Q: What is the target?

A: The damage-inducible protein DinB from Bacillales, or possibly one domain of it. The site takes in helices, strands and loops, offering acidic, histidine and hydrophobic side chains. Changes in binding are predictions here, as are the structures; nothing is measured.

Q: The target sequence is: MRDLFTYNWQVRDEWFNWCAEQPLEELTRQRDGGVGSILQTLLHIIDVEVSWIRAVMGKPDVPINSSEYYTLKEIRTLSQQLRPEIISYFDDDFFMEEKKKVYASWLDESFDKKDVIAHAIVHEVHHIGQLSVWARQLNQLPVSANYIGRNL

The starting design, a 70-residue minibinder, is: MRRPLSYANVAPAYPERARAGEPGVLEILRLVRAFFRSGSQRDFDAMREFYERADPDHRLLLEYAANRVR

This is the structural model for those sequences.
Amino acid sequence: MRDLFTYNWQVRDEWFNWCAEQPLEELTRQRDGGVGSILQTLLHIIDVEVSWIRAVMGKPDVPINSSEYYTLKEIRTLSQQLRPEIISYFDDDFFMEEKKKVYASWLDESFDKKDVIAHAIVHEVHHIGQLSVWARQLNQLPVSANYIGRNL
Amino acid sequence: MRRPLSYANVAPAYPERARAGEPGVLEILRLVRAFFRSGSQRDFDAMREFYERADPDHRLLLEYAANRVR
């Protein structure tokens, strides 16, 4: 489970590097098939990860408005700042209490911890696939989605 | 970083307002839960119709909750 977060963060960081070589106009252009622009999609990925994993930790919600403009630098910084908390949690006792209920305030409903963690992981993979389509529409090579062969 | 704070005044109060039974907030919850479960165009359109008629406060609440289920 921890290795899946490491995979997502490696791929996300490679997409940040890919974005750094693009004109700002292309990063902010509203596109079909995702949740707005490339930057908005990356910010949305971070918001969904943070919200669900903080709910797992029993911590207060910290909303991120993915519809607002953030610079690439701000998004990278925010992404990095939120990772140590997640790493520390999985190092402690991640695999215990898989059936524990996790409360999501934006739904006023509780879900199994295992399902919430899986949701945060696969949700990012889904949206990263949308970035790959957009990169190809720009005649560029997408960041590799390969899990096999990474140093995790 | 101060930019994420457009939700800052509204989103933290959302759970308490829902538990207090505020009718507009309860309707937002019903709409968002329905889309979360179904993924259907019908339920997405229902959220959009509510949003178009809602006051600014309820629009922010719906944005907050709906963004988390997309």
């Amino acid at each position: 489970m921890r290795d899946l977060f490491t995979y997502n963060w490696q791929v996300r960081d490679e997409w940040f590097n890919w974005c750094a070589e693009q004109p700002l106009e292309e990063l902010t252009r509203q596109r079909d098939g995702g949740v707005g622009s490339i930057l908005q999609t990356l910010l949305h990925i971070i918001d969904v990860e943070v919200s669900w994993i903080r709910a797992v930790m029993g911590k207060p919600d910290v909303p991120i408005n993915s519809s607002e403009y953030y610079t690439l630098k701000e998004i990278r910084t925010l992404s990095q700042q939120l990772r140590p908390e997640i790493i520390s949690y999985f190092d402690d006792d991640f695999f215990m209490e898989e059936k524990k209920k996790v409360y999501a305030s934006w739904l006023d409903e509780s879900f199994d911890k295992k399902d919430v963690i899986a949701h945060a992981i696969v949700h990012e993979v889904h949206h990263i696939g949308q970035l790959s389509v957009w990169a190809r529409q720009l005649n560029q090579l997408p960041v590799s989605a390969n899990y096999i062969g990474r140093n995790l | 970083m101060r930019r994420p704070l457009s939700y800052a005044n509204v989103a933290p109060a959302y759970p308490e307002r829902a538990r207090a039974g505020e009718p507009g907030v309860l309707e937002i919850l019903r709409l968002v839960r329905a889309f979360f479960r179904s993924g259907s165009q019908r339920d997405f359109d229902a959220m959009r119709e509510f949003y178009e008629r809602a006051d600014p406060d309820h629009r922010l609440l719906l944005e907050y909750a709906a963004n988390r289920v997309r």

How are substitutions judged?

A: Each candidate alters the binder and is compared with the baseline, the best design so far.

Q: Take Y64V with R68A, in the binder's fourth helix. Tyr64 hydrogen-bonds to the target's Asp61 and Ser105, Arg68 forms salt bridges with its Asp47 and Asp61, and both lie against its Trp106. Is a gain of affinity predicted?

A: No, predicted affinity falls sharply, and no reliable complex emerges. Small nonpolar side chains cannot supply those polar bonds, though either substitution could be responsible.

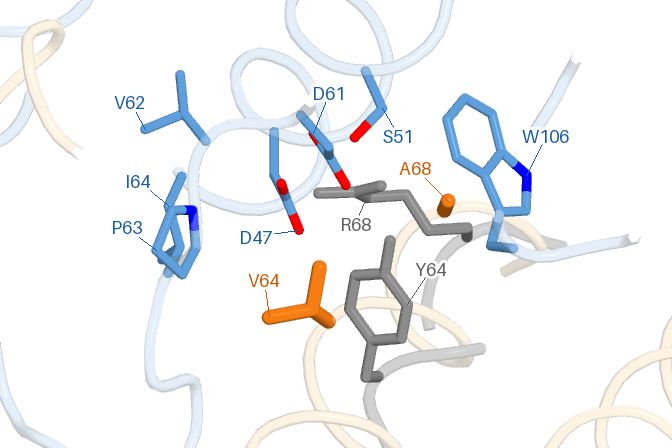
Y64V and R68A near target Asp47, Asp61 and Trp106, with old side chains gray, new ones orange and target residues blue. Each close-up shows one of several predicted models, with close polar atoms joined by dashes; the text follows the consensus of the predictions, so the two can differ.

Q: Next come P4N, S6E, L29I and A65F. In the binder's opening loop, Pro4 grazes target Glu68 and Ser6 has no steady partner. Leu29, in the second helix, rests on target Leu107 and Asp108, while Ala65 skims target Trp106. Would this candidate outcompete the baseline?

A: No, it would plausibly lose by a wide margin. Phe65 reaches target Trp106, but binder Tyr14 loses it, Ile29 keeps only Leu107, and binder Tyr64 drops its bond to Asp61. The new ring may crowd its neighbors.

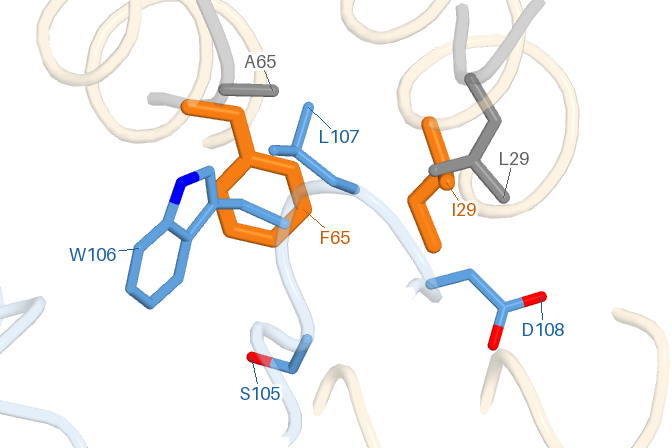
L29I and A65F beside target Trp106, Leu107 and Asp108.

Q: Consider L29F with R33W. Both positions touch target Leu107, and binder Arg33, also in the second helix, hydrogen-bonds to the backbone of Leu107 and Asp108. How well does this candidate bind?

A: Probably far less well; its placement is uncertain. Bulky rings may fit poorly against this stretch, and tryptophan lacks arginine's flexible reach to backbone oxygens.

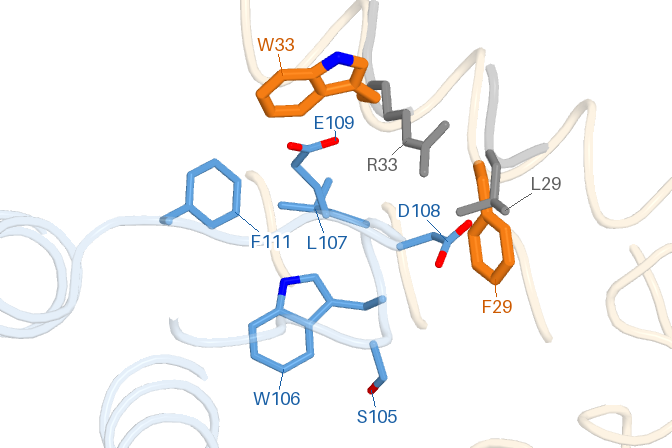
L29F and R33W along target residues Ser105 to Glu109.

Q: What about R19H with R33Y? Arg19, in the binder's first helix, hydrogen-bonds to target Tyr103 and pairs with Asp108, whose backbone Arg33 holds. Is the target predicted to be bound more firmly?

A: No, much less firmly, with no dependable binding arrangement. Removing both positive charges from around an acidic residue is a plausible cause.

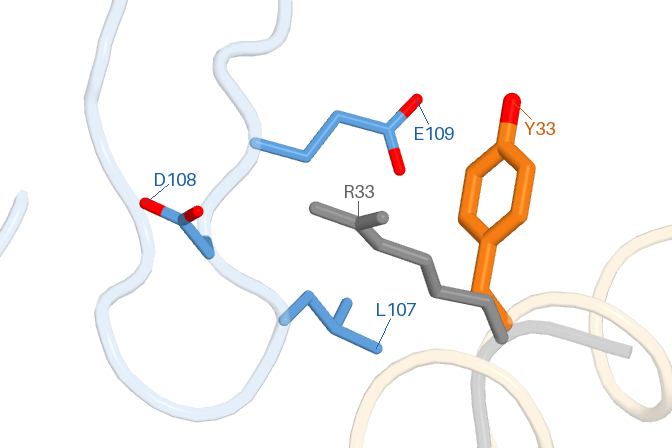
R33Y, laid onto the earlier design's pose, near target Leu107, Asp108 and Glu109.

Q: Now V32M, R37M, Y64K and R68V. Binder Val32 brushes target Leu107, Arg37 pairs with target Glu109, and Tyr64 and Arg68 engage target Asp61 and Trp106. Would these make the binder better?

A: Probably not; it looks far worse, and the prediction settles on no convincing complex. Lysine at 64 evidently cannot make up for the combined loss of an aromatic ring and both arginines.

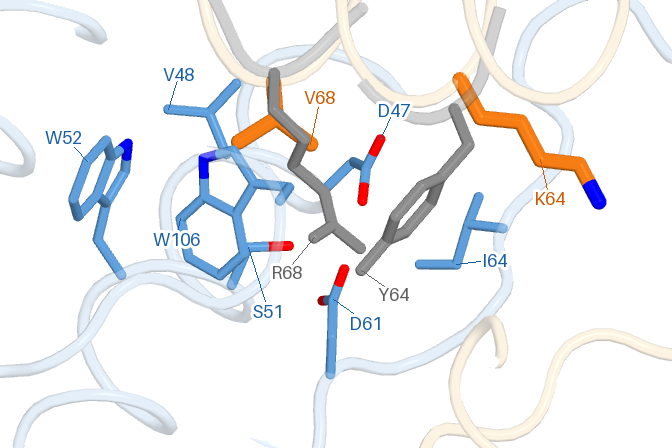
Y64K and R68V near target Asp47, Asp61 and Trp106.

Q: Another candidate has Y7F and R33L. Tyr7, in the binder's opening loop, lies against target Pro63 and Asn65, and Arg33 grips the target backbone. Is this expected to enhance or reduce affinity?

A: It is expected to reduce it. The binder shifts, and Phe7 settles among target Val50, Val62, Leu78, Gln81 and Leu82. Leu33 touches target Leu107 and Glu109, but its side chain cannot hydrogen-bond, which may outweigh the new hydrophobic contacts.

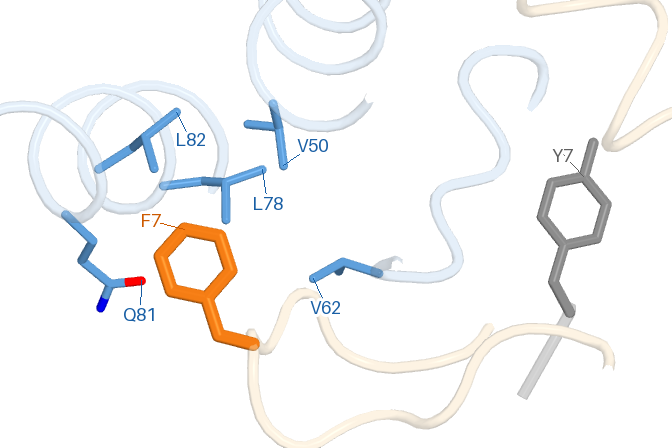
Y7F among target Val50, Val62, Leu78 and Leu82, with the old binder laid onto the new pose.

Q: Take L29A with R37K. Binder Leu29 covers target Leu107 and Asp108, and Arg37 bridges to target Glu109. Is this a predicted gain of affinity?

A: No, predicted affinity drops. Ala29 and Lys37 keep the same partners, so the contacts explain little. Alanine may simply bury less surface, and binder Val69 also loses touch with target Leu107.

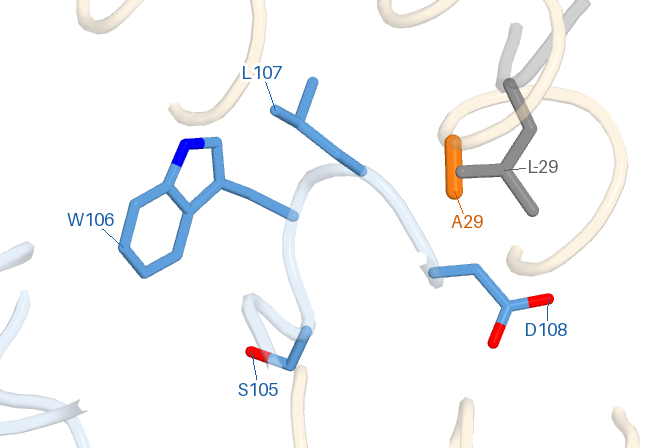
L29A beside target Leu107 and Asp108.

Q: Next are R33T and R70D. Arg33 bonds to the target's backbone, while Arg70, the binder's last residue, uses its own backbone to hydrogen-bond to target His44, His123 and His127. Would this candidate outcompete the baseline?

A: No, plausibly it would lose. Thr33 only grazes target Leu107 and Glu109, and Asp70 only grazes the histidines. Threonine is probably too short, and aspartate may displace the chain's end.

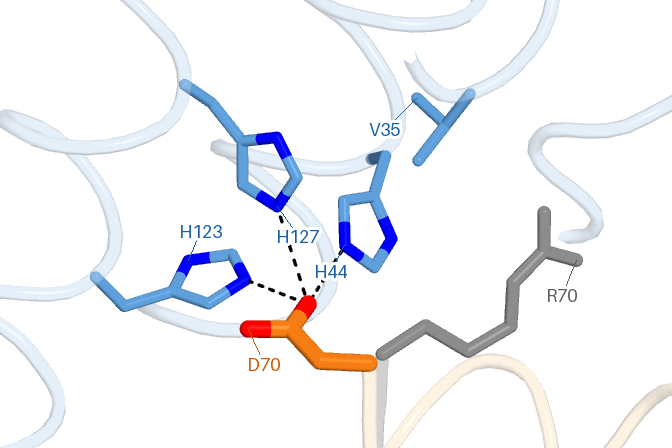
R70D near target His44, His123 and His127.

Q: Consider P15L with R19Y, in the binder's first helix. Pro15 sits against target Ser105, and Arg19 engages target Tyr103 and Asp108. How well does the binder bind afterward?

A: Probably much less well, with no trustworthy docking. Tyrosine cannot form the salt bridge to Asp108, a likely cost, though the leucine may contribute too.

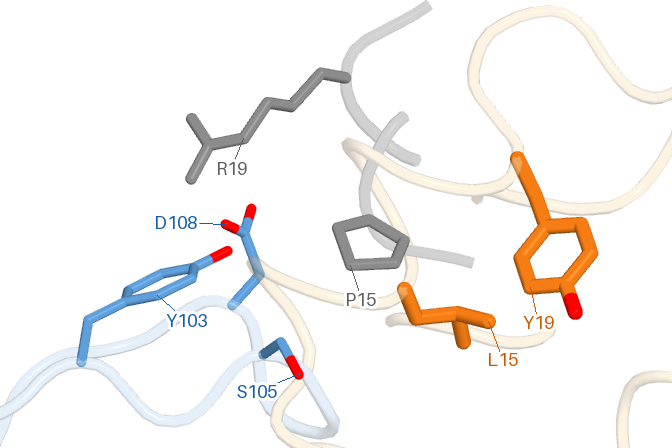
P15L and R19Y, laid onto the earlier design's pose, near target Tyr103, Ser105 and Asp108.

Q: Now Y7F, Y14F, P15V and R70I. Binder Tyr7 meets target Pro63 and Asn65, Tyr14 meets Trp106, Pro15 meets Ser105, and Arg70's backbone meets the histidines. Is the target predicted to be held more firmly?

A: Yes, more firmly, and this becomes the baseline with all four substitutions. Phe7 adds target Ile64 to its partners, Phe14 stays on Trp106, and Val15 only skims Ser105. Ile70 nestles against target Val35 and His44, keeping backbone bonds to His44 and His123. Extra hydrophobic contact may explain the gain, but no substitution can be credited alone.

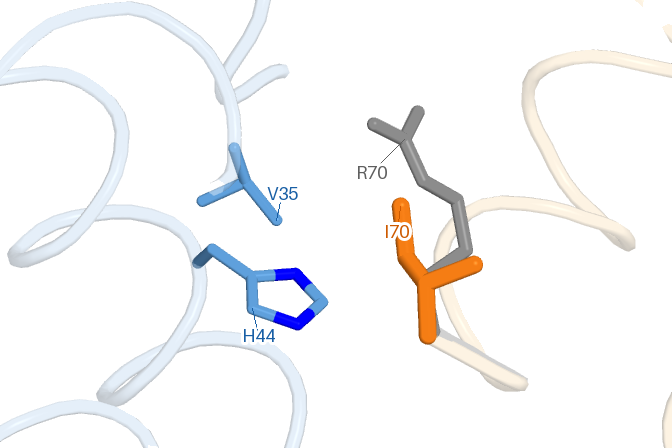
R70I beside target Val35 and His44.

Q: From that baseline, take F7Q with R33Y. Phe7 lies along target Pro63, Ile64 and Asn65. Arg33 now touches target Leu107, bonds to Asp108's backbone and pairs with Glu109. Would these make the binder better?

A: Probably not; it looks worse. Gln7 keeps only Asn65, Tyr33 merely rests on Glu109, and binder Arg37 loses its salt bridge there. Both hydrophobic cover and charge pairing seem to suffer.

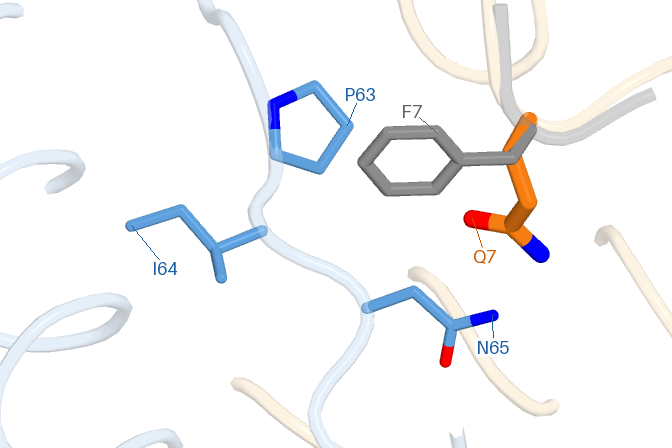
F7Q beside target Pro63, Ile64 and Asn65.

Q: What of A11K, V15A, N67D and I70V? Binder Ala11 sits against target Asp61 and Pro63, Val15 skims Ser105, Asn67's backbone bonds to His44, and Ile70 touches Val35 and His44. Are they expected to enhance or reduce affinity?

A: They are expected to reduce it greatly, leaving no credible complex. Lysine may not fit where alanine did, and Asp67 would bring negative charge near target Asp47.

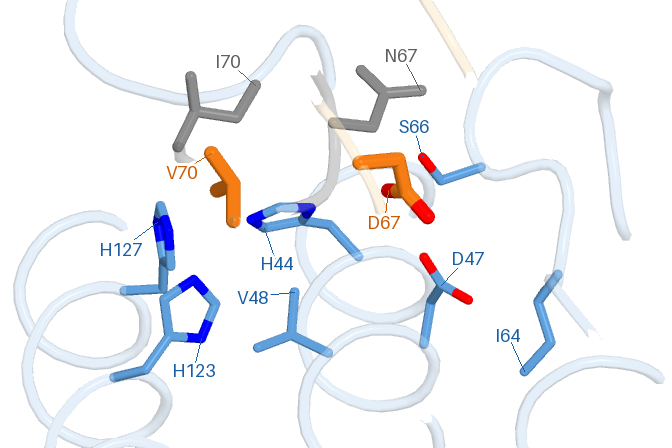
N67D and I70V, laid onto the earlier design's pose, near target His44, Asp47 and His123.

Q: Next come R33M, A65S, N67H and R68D. Binder Arg33 engages target Leu107 through Glu109, Ala65 brushes Trp106, Asn67 bonds to His44, and Arg68 pairs with Asp47 and Asp61. Is a gain of affinity predicted?

A: No, a steep loss is predicted, and the binder has no clear placement. Asp68 would face acidic target residues, so repulsion is a reasonable suspect, alongside the loss of Arg33.

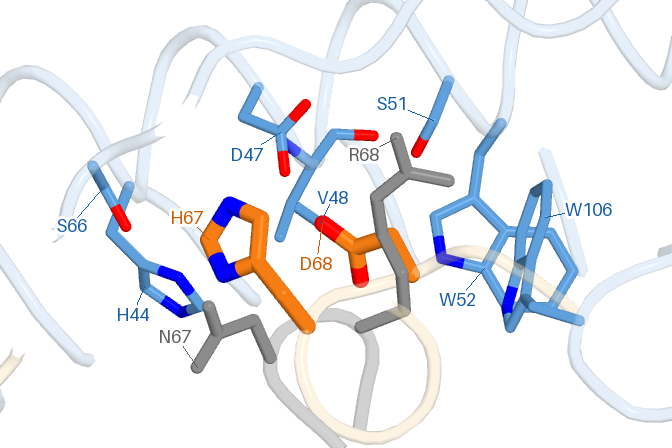
N67H and R68D, laid onto the earlier design's pose, near target His44, Asp47 and Trp106.

Q: Consider F14A, R33M, F36Y and R37Y. Binder Phe14 touches target Trp106, Phe36 touches Leu107 and Phe111, and both arginines pair with Glu109. Would this candidate outcompete the baseline?

A: No, it would plausibly lose badly; no reliable complex is found. It removes a ring from Trp106, puts a hydroxyl by a hydrophobic patch and takes away Glu109's charged partners, any of which could matter.

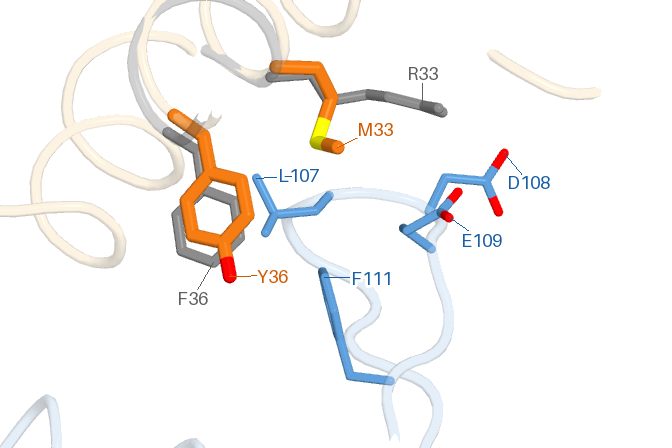
R33M and F36Y near target Leu107, Glu109 and Phe111.

Q: Take L29F with Y64L. Binder Leu29 rests on target Leu107 and Asp108, while Tyr64 bonds to target Asp61 and lies against Pro63 and Trp106. How well does this candidate bind?

A: Probably far less well. The binder shifts: Phe29 additionally reaches target Trp106, Leu64 touches Pro63 and Asn65 with no bond to Asp61, and binder Phe7 loses its hold on Pro63 through Asn65. The changed shapes seem to unseat the binder.

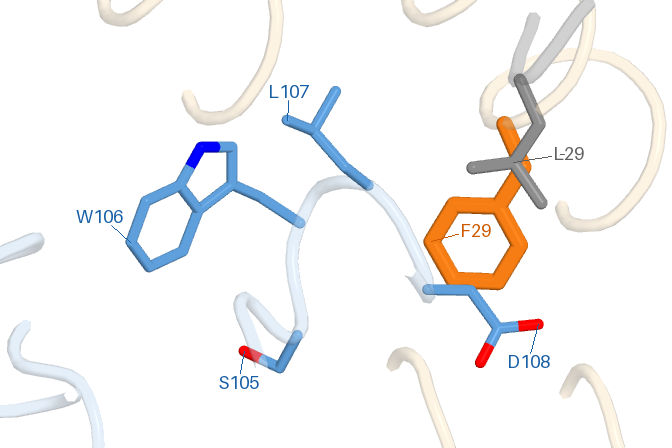
L29F beside target Trp106, Leu107 and Asp108.

Q: Now F14Y with A18R, in the binder's first helix. Phe14 lies against target Trp106, and Ala18 has no steady partner. Is the target predicted to be bound more firmly?

A: Yes, more firmly, and both are kept. Tyr14 still touches Trp106 and also hydrogen-bonds to its backbone. Arg18 bonds to target Tyr103 and Ser105's backbone and forms a salt bridge with Asp108. These additions plausibly outweigh binder Arg33's lost contacts with Leu107's side and Glu109, though their shares cannot be separated.

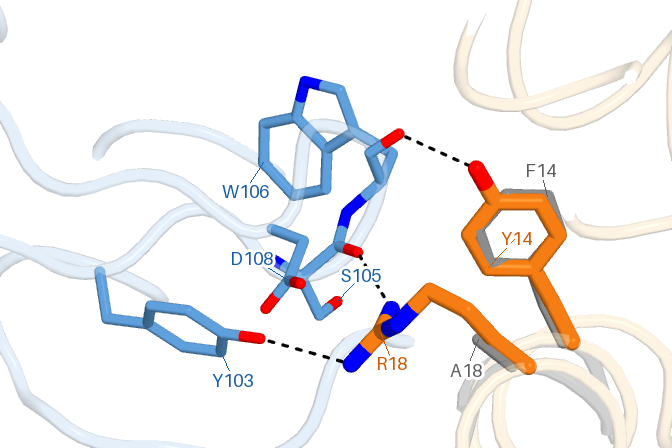
F14Y and A18R near target Tyr103, Ser105, Trp106 and Asp108.

Q: Which design is best overall?

A: That last candidate, predicted to bind far better than the start, with a confidently modelled interface. It carries Y7F, P15V, A18R and R70I, with position 14 back to tyrosine.

Its sequence is: MRRPLSFANVAPAYVERRRAGEPGVLEILRLVRAFFRSGSQRDFDAMREFYERADPDHRLLLEYAANRVI

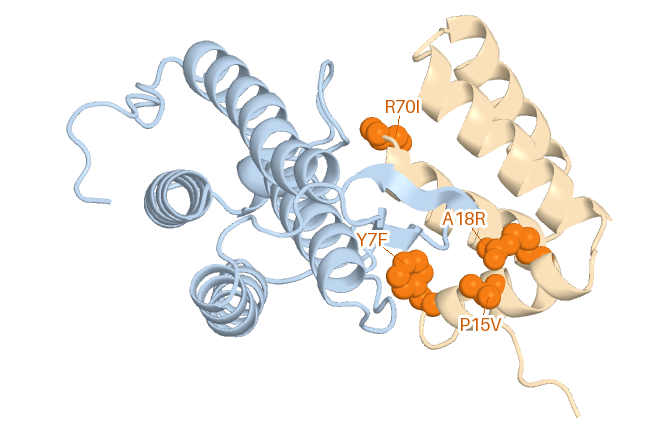
The whole final complex, target pale blue and binder pale orange, with side chains that differ from the start as orange spheres.

Q: What does this target want from a binder?

A: The predictions favor arginines facing its acidic residues and exposed backbone: binder Arg18 at Asp108, Arg33 at the backbone of Leu107 and Asp108, Arg37 at Glu109, and Arg68 at Asp47 and Asp61. They favor binder tyrosines at 14 and 64, which touch target Trp106 while hydrogen-bonding, and Asn67 beside target His44 and Asp47.

Hydrophobic binder residues complete the fit: Phe7 and small Ala11 by target Pro63, Leu29 and Phe36 on Leu107, and Ile70 by Val35, with its backbone bonded to histidines.

The predictions discourage replacing binder Arg19, Arg33, Tyr64 or Arg68, reshaping Leu29, or placing aspartate at 67, 68 or 70. Because substitutions always come in groups, each single-position preference remains an inference.